Designing a minibinder against a putative enzyme from the Terrabacteria group

Target sequence, possibly one domain of the enzyme: MAREKFGKLDALVNNAGIMPISPLDDLRVEEWEAMIDINIKGVLYGIAAALPIFRGQGSGHFINIASTAAYRILPNMSVYAATKLAVRAISEGLRQDAGDKLRVTIISPGSTRTDVLEAIKDQEMKAKLEAYQNIGLSQYSIASAIAFAIEQPNEVDVSEVAEFCCGNFVLSIAVKHYL

Starting binder sequence: MKVTEEKVDGKTIKTATLKDENGYVVIRVTIEFNPDGEIIQEIYLLSKKGLTREEILDSILEMQSVLQQ

Computed backbone of the complex, before any changes:
């Protein structure tokens, strides 16, 4: 029995994703399937849950988290990138279907510091990278983009925000050379 | 703020709910963890209710932190 009081639901943020990185030649099919099931289907499940509510209210805001990998595909990240391109495509289709009553925002962050460090298996390289302070985004940057999109007047739809970390070159080297 | 945890099909789902003074839900954050403890999904449900950008930001960060302890 639902006993909570519910006000108007103004926004739903979908942040679904795993990023197991490997060369395609490794044939880690179970990781490919997991990325599709989580990264793509997770966003669709969020849409399915909230869209009827937003339609009943006559208002709402979807904020779907994609990735800069949907803009620039790095080595060994092709399946991950494909799932984040799919999130962008789903979001654009949702925006076209939404009409003038619903907002749809895509936020495309680069990798967080934790994501970068977890992708590195070589402990010596991992220790070197831990010395750099700007090897990934903080959660503050991502939360700030979410809050910015929500605070805009209802007639303003922030359509896309892309966030790259300073030092993006270091991540590119790490992904290419230390998988 | 109220925090709950449940297990569904081997996954852990943790939920934090922030309510206003009248008991209405303002922000709800749900984080789903795989059996290894890795985050696989976060869902935020928000009611504006006159919240500023800074209030939304601070709440999201605090609730994420609480759920990951």
């Amino acid at each position: 029995m639902a006993r909570e009081k519910f006000g108007k639901l103004d926004a739903l943020v979908n942040n679904a994703g795993i990023m197991p990185i490997s060369p395609l030649d490794d044939l880690r099919v179970e990781e490919w399937e997991a990325m599709i099931d989580i990264n793509i289907k997770g966003v669709l499940y969020g849409i399915a849950a909230a869209l009827p509510i937003f339609r009943g209210q006559g208002s709402g805001h979807f904020i779907n988290i994609a990735s800069t990998a949907a803009y620039r595909i790095l080595p060994n990240m092709s399946v991950y990138a494909a799932t984040k391109l799919a999130v962008r495509a789903i979001s654009e289709g949702l925006r076209q279907d939404a009409g003038d009553k619903l907002r749809v925002t895509i936020i495309s962050p680069g990798s967080t510091r934790t994501d970068v460090l977890e992708a590195i298996k070589d402990q010596e390289m991992k220790a070197k990278l831990e010395a750099y302070q700007n090897i990934g985004l903080s959660q503050y940057s991502i939360a700030s983009a979410i809050a910015f999109a929500i605070e805009q007047p209802n007639e303003v739809d922030v359509s896309e925000v892309a966030e790259f970390c300073c030092g993006n070159f270091v991540l590119s080297i790490a992904v290419k050379h230390y998988l | 703020m109220k925090v709950t945890e449940e297990k569904v099909d081997g996954k852990t789902i943790k939920t934090a709910t922030l309510k206003d003074e009248n008991g209405y839900v303002v922000i709800r954050v749900t984080i789903e963890f795989n059996p290894d403890g890795e985050i696989i999904q976060e869902i935020y449900l928000l009611s504006k209710k006159g919240l500023t950008r800074e209030e939304i930001l601070d709440s999201i960060l605090e609730m994420q932190s609480v759920l990951q302890q």

All structures and binding effects here are computed estimates, and none has been tested by experiment.

1. What does E42L/R53K do, in the binder's fourth strand and helix? Result: Predicted affinity falls sharply, so the starting design remains the parent sequence. The variant cannot be reliably placed on the target. In the parent sequence, E42 hydrogen-bonds to target N15, while R53 hydrogen-bonds to target S144 and forms a salt bridge with E151. Either replacement could be responsible.

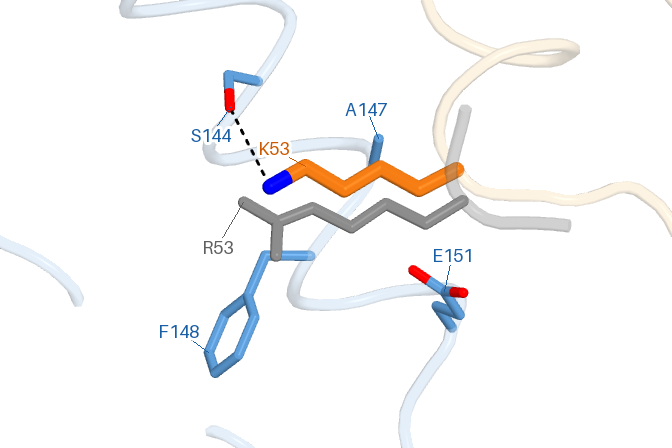
R53K beside target S144, A147, F148 and E151, with the old side chain gray, the new one orange and target residues blue. Throughout, dashed lines are the polar contacts of just the one model drawn; some don't hold up in repeat predictions, and the text doesn't count them.

2. How does T17S/N22Q fare, in the second strand and a nearby loop? Result: The pair is predicted to be neutral and is not kept. Serine, like threonine, only grazes target E4. Binder position 22 loses its backbone hydrogen bond to target K5, but binder V25 gains one to target G7, which may compensate.

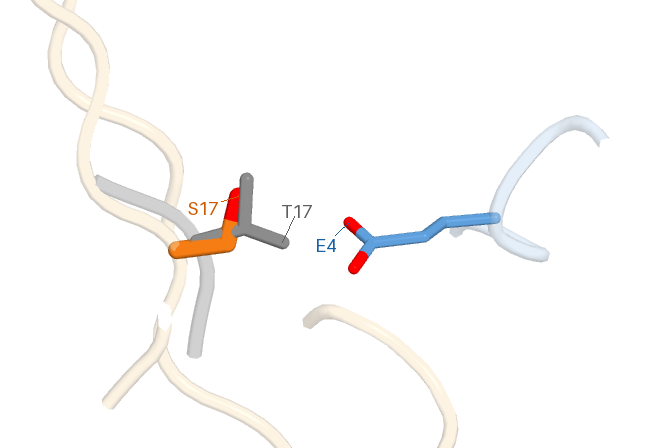
T17S near target E4.

3. What follows from E42Q/Y44M, both in the fourth strand? Result: The modelled interface improves, and this becomes the parent sequence. Both positions keep their backbone pairing with target N15 and V13, and methionine meets target V13 and I146 as tyrosine did. Position 42 loses its additional hydrogen bond to N15, and binder N22 loses its bond to target K5. These contacts do not explain the gain.

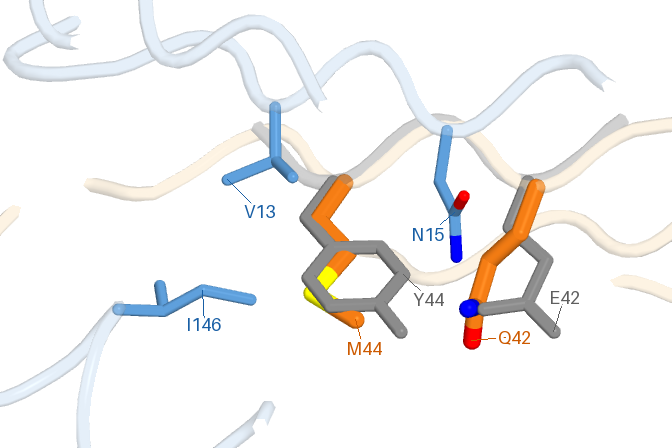
E42Q/Y44M with target V13, N15 and I146.

4. What about I43M/I60V, in the fourth strand and the helix? Result: Predicted affinity drops steeply. M43 still touches target L12, but the shorter V60 no longer reaches target A143. Binder Y24, M44 and I56 also lose contact with target G7, I146 and A147, respectively, suggesting a looser fit across the site.

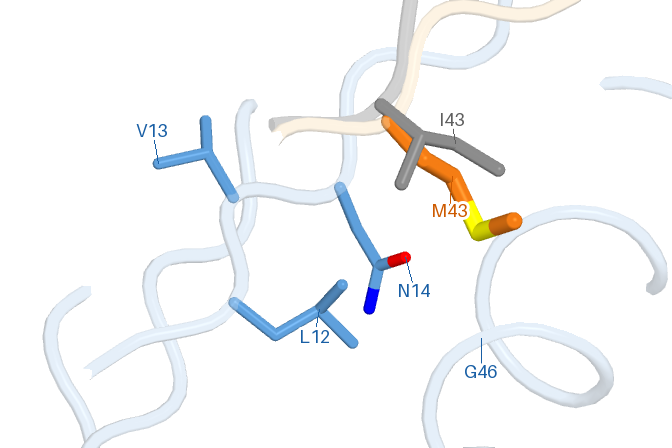
I43M among target L12, V13, N14 and G46.

5. How does the helix respond to R53L/L57I? Result: Predicted affinity holds level, and the parent sequence stays. L53 gives up the salt bridge to target E151 and contact with F148. I57 adds target A147 to leucine's contacts with Y140, A143 and S144, and binder I56 reaches E151. The salt bridge may be dispensable, or the new packing may offset its loss.

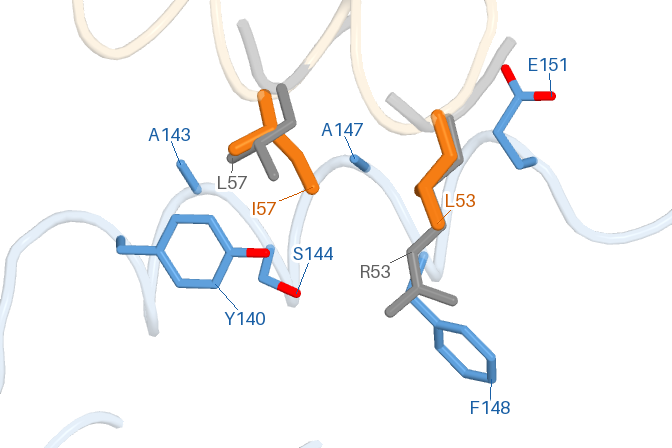
R53L/L57I facing target Y140, A143, S144, A147, F148 and E151.

6. What is the effect of R28F/R53E, in the third strand and the helix? Result: The pair is predicted to be deleterious. F28 trades a salt bridge with target E4 for contact with target F6. E53 keeps arginine's packing but puts a negative charge beside target E151, and binder M44 loses target I146. Removing both salt bridges plausibly costs more than the aromatic contact returns.

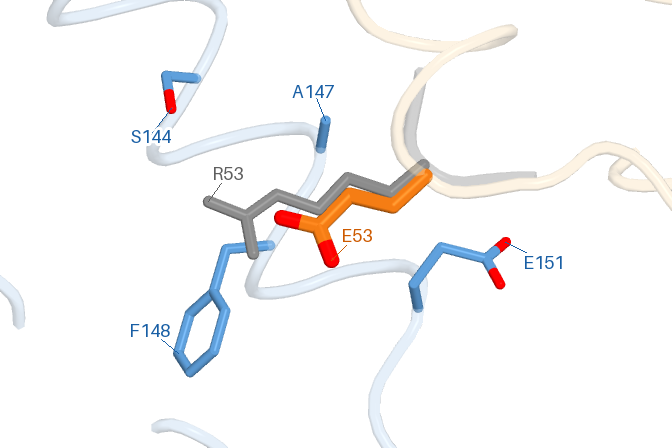
R53E beside target S144, A147, F148 and E151.

7. What happens with L46R/R53K, in the fourth strand and the helix? Result: The modelled interface deteriorates severely, leaving no dependable binding arrangement. Binder L46 normally pairs its backbone with target D10 and A11 and rests against A11 and I150, a nonpolar spot that probably suits arginine poorly. However, R53K has now appeared twice in variants that cannot be placed, so it may also contribute.

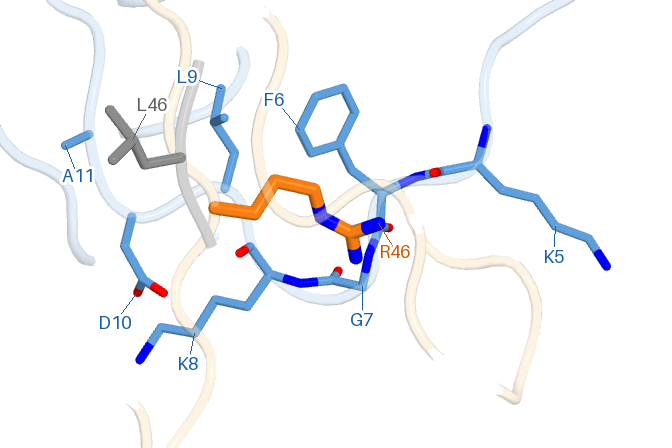
L46R laid onto the parent sequence's pose, near target residues K5 through A11.

8. How does G23Q/Q42N perform, in a loop and the fourth strand? Result: Predicted affinity falls a long way, and the variant's position on the target is uncertain. Binder G23 had only brushed target K5, while Q42 paired with the backbone of target N15. The loop may need glycine's flexibility, or asparagine may support the strand poorly.

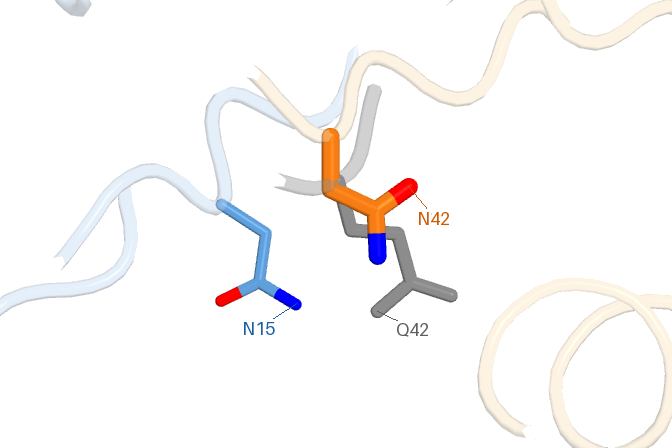
Q42N beside target N15.

9. What comes of Q42M/I43L, at adjacent strand positions? Result: This is predicted to be strongly deleterious. M42 keeps the backbone bond to target N15, and L43 still meets target L12, while binder M44 loses target I146. So small a change in contacts does not account for the drop, though leucine generally favors strands less than isoleucine does.

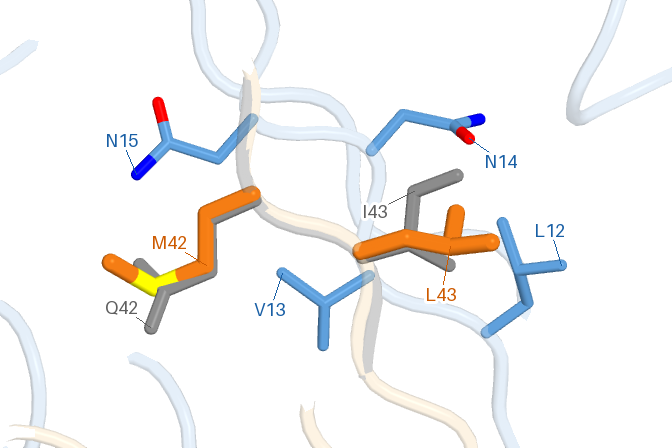
Q42M/I43L alongside target L12, V13, N14 and N15.

10. What does K49R/L61R do, in a loop and the helix? Result: The modelled interface deteriorates greatly. Position 49 stays peripheral, moving from target D10 toward G7. R61 retains target Y140 but loses A143, probably because a charged group fits this nonpolar patch badly. Binder L57 gains target A147, while I56 loses it and M44 loses target I146.

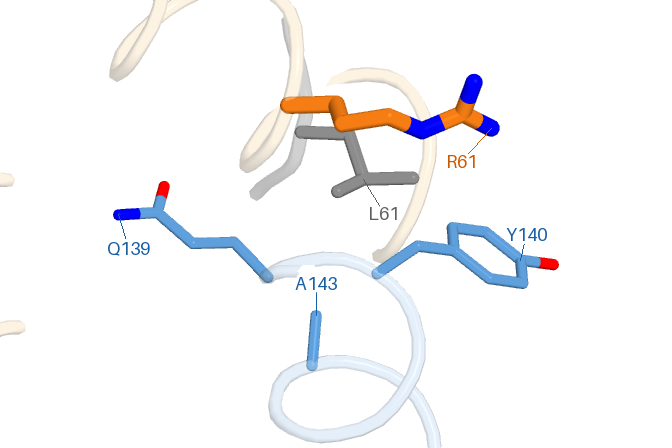
L61R facing target Q139, Y140 and A143.

11. What about Q41E/K48G, in the fourth strand and the following loop? Result: There is a large fall in predicted affinity. E41 still lies against target A16, now with a charge. G48 keeps the backbone bond to target D10 but loses lysine's packing against D10 and I150. Relief from the like charge of target R103 apparently does not offset these changes.

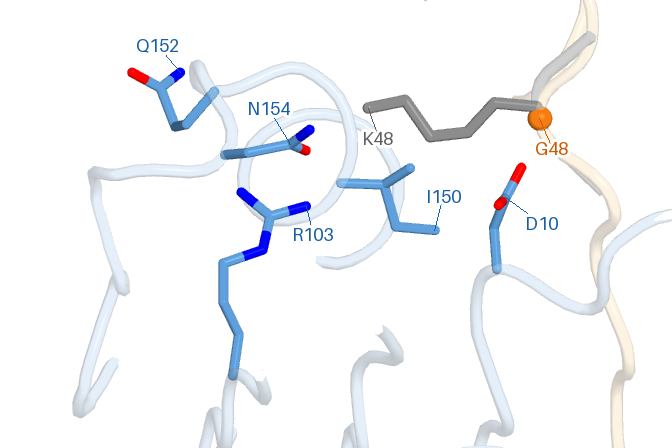
K48G near target D10, R103, I150, Q152 and N154.

12. How does I39L/I43L fare, just before and within the fourth strand? Result: Predicted affinity falls markedly. Position 39 still skims target G17 and I18, and L43 touches target N14 as well as L12. Binder I56 gains target I150, and I60 gains target I146 as M44 loses it. Contacts offer little explanation, but every variant replacing I43 has fared badly, hinting that its branched shape matters.

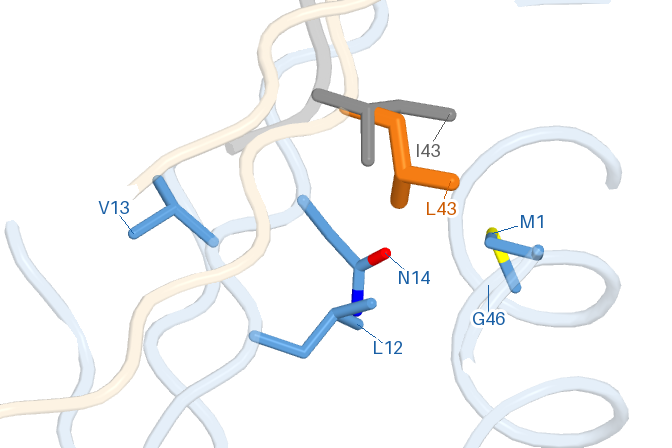
I43L among target M1, L12, V13, N14 and G46.

13. What follows from Q41W/L45Y, two aromatic replacements in the fourth strand? Result: They are predicted to be highly deleterious together. W41 adds target G42 to its contact with A16, and Y45 adds target M1 to F6, L9 and L12. Binder M44 loses target I146. The bulky rings touch more of the target but may disturb how the strand sits.

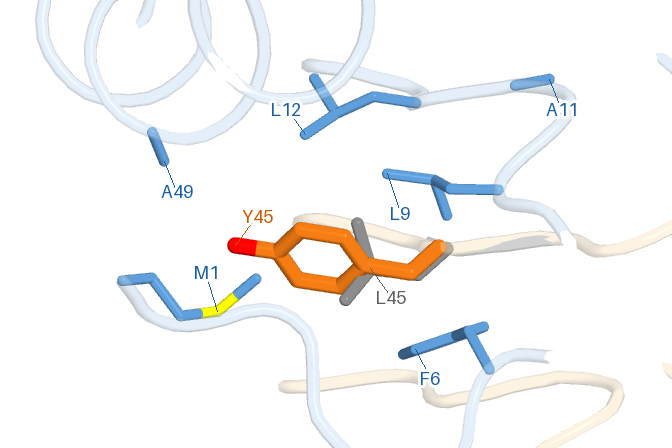
L45Y among target M1, F6, L9, A11, L12 and A49.

14. What is the effect of E32I/R53A, in the third strand and the helix? Result: Predicted affinity rises, giving a new parent sequence. Position 32 has no consistent target contact either way. A53 still touches target A147 and E151 but loses F148 and the salt bridge, and binder I43 loses target L12. Meanwhile, binder E54 and D58 form salt bridges with target K128, which L57 also meets. These may explain the gain, though neither replacement can be credited alone.

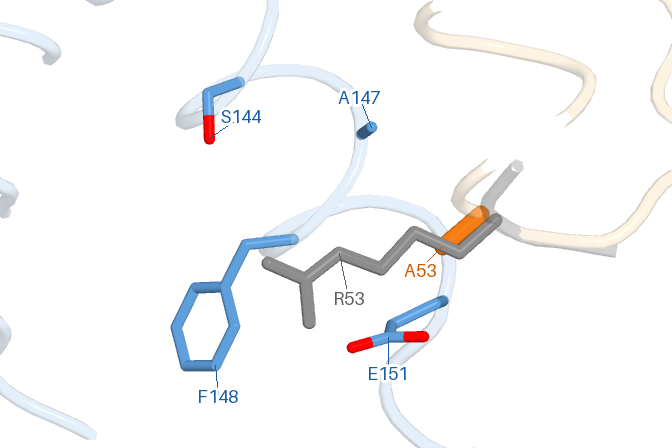
R53A beside target S144, A147, F148 and E151.

15. What happens with Q41F/S65P, in the fourth strand and late in the helix? Result: The modelled interface deteriorates badly, and the binder shifts. F41 adds target G42 to A16. P65 loses serine's contacts with target Y132 and I135 and its hydrogen bond to the Q133 backbone, perhaps because proline disrupts helices. Some contacts form elsewhere, but binder L46 loses target I150 and S47 loses its bond to target K8.

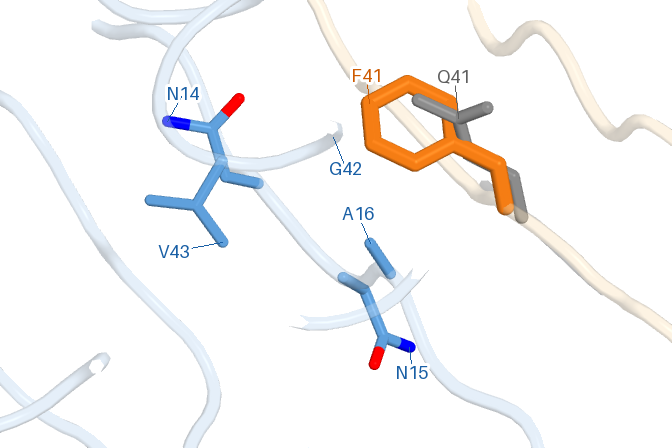
Q41F near target N14, N15, A16, G42 and V43.

16. How does Q42T/L57I perform, in the fourth strand and the helix? Result: The pair is predicted to be beneficial and enters the parent sequence. T42 preserves backbone pairing with target N15, and threonine generally suits strands. I57 exchanges target K128 for A147. Binder I40 gains target I38 and L61 gains target Q139, while A53 loses target E151 and Q68 loses a hydrogen bond to Q139. L57I was earlier part of a neutral pair, so its share is unclear.

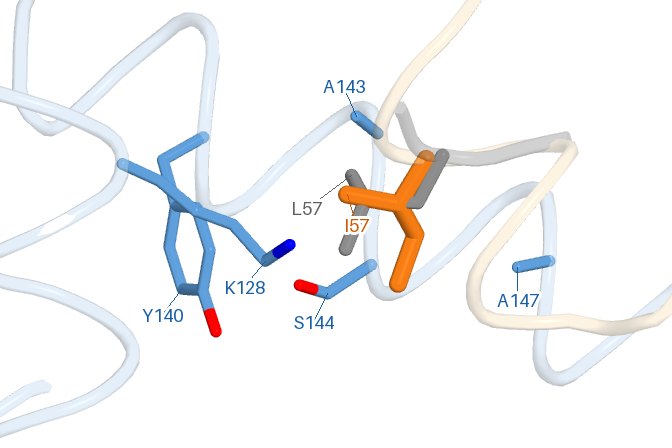
L57I facing target K128, Y140, A143, S144 and A147.

17. What does M44E/L45V do to the middle of the fourth strand? Result: Predicted affinity plunges, and the binder sits differently. Position 44 loses its backbone bond and packing with target V13, meeting N15 instead. Position 45 leaves target F6, L9 and L12 for G42. A charge and a shorter side chain probably cannot hold the strand against this hydrophobic surface.

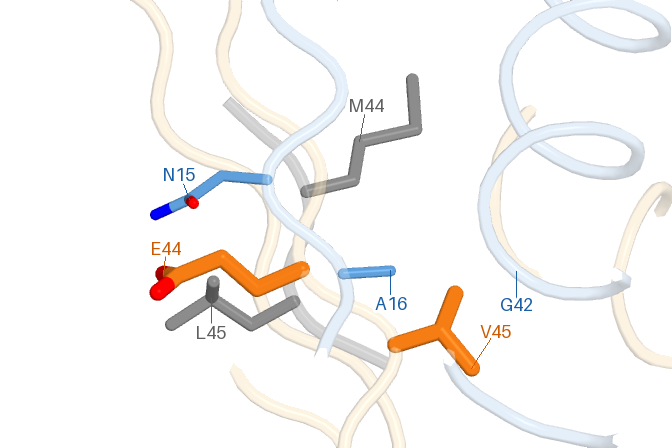
M44E/L45V near target N15, A16 and G42, with the old binder laid onto the new pose.

18. How does the helix respond to D58K/L61D? Result: The modelled interface deteriorates sharply. K58 loses the salt bridge to target K128, whose charge it now shares. D61 keeps target Y140 but loses Y132, Q139 and A143, and binder I60 loses target I146. Both charge pairing and hydrophobic packing appear to suffer.

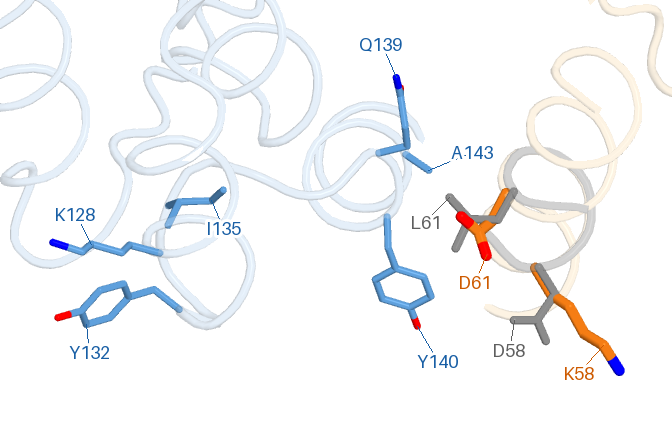
D58K/L61D near target K128, Y132, I135, Q139, Y140 and A143.

The best design comes from trial 16 and carries E32I/E42T/Y44M/R53A/L57I. Its interface is confidently modelled, and its predicted affinity is far above that of the start.

Final binder sequence: MKVTEEKVDGKTIKTATLKDENGYVVIRVTIIFNPDGEIIQTIMLLSKKGLTAEEIIDSILEMQSVLQQ

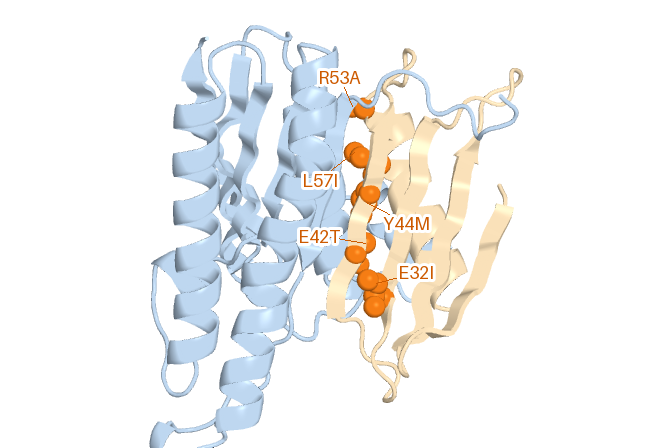
The whole final complex, with the target pale blue, the binder pale orange and side chains that differ from the start as orange spheres.

What does this target want from a binder? The predictions favor a strand whose backbone, at binder positions 40, 42, 44 and 46, pairs with target G17, N15, V13 and D10/A11. Its preferred side chains are threonine at 42, methionine at 44 against target V13, and leucines at 45 and 46 against target F6, L9, L12 and A11. Binder Q41, I43 and K48 are best retained, as is R28 opposite target E4.

On the helix, the predictions favor aliphatic side chains at binder 56, 57, 60 and 61 against target Y140, A143, I146 and A147. They also favor acidic residues at 54 and 58 beside target K128, and serine at 65 near target Q133. Alanine suffices at 53, without a salt bridge to target E151.

The predictions argue against charges at binder 44, 46 and 61, aromatic rings at 41 and 45, lysine at 53 or 58, and proline at 65. Every replacement was modelled as part of a pair, so these preferences for single positions remain inferences.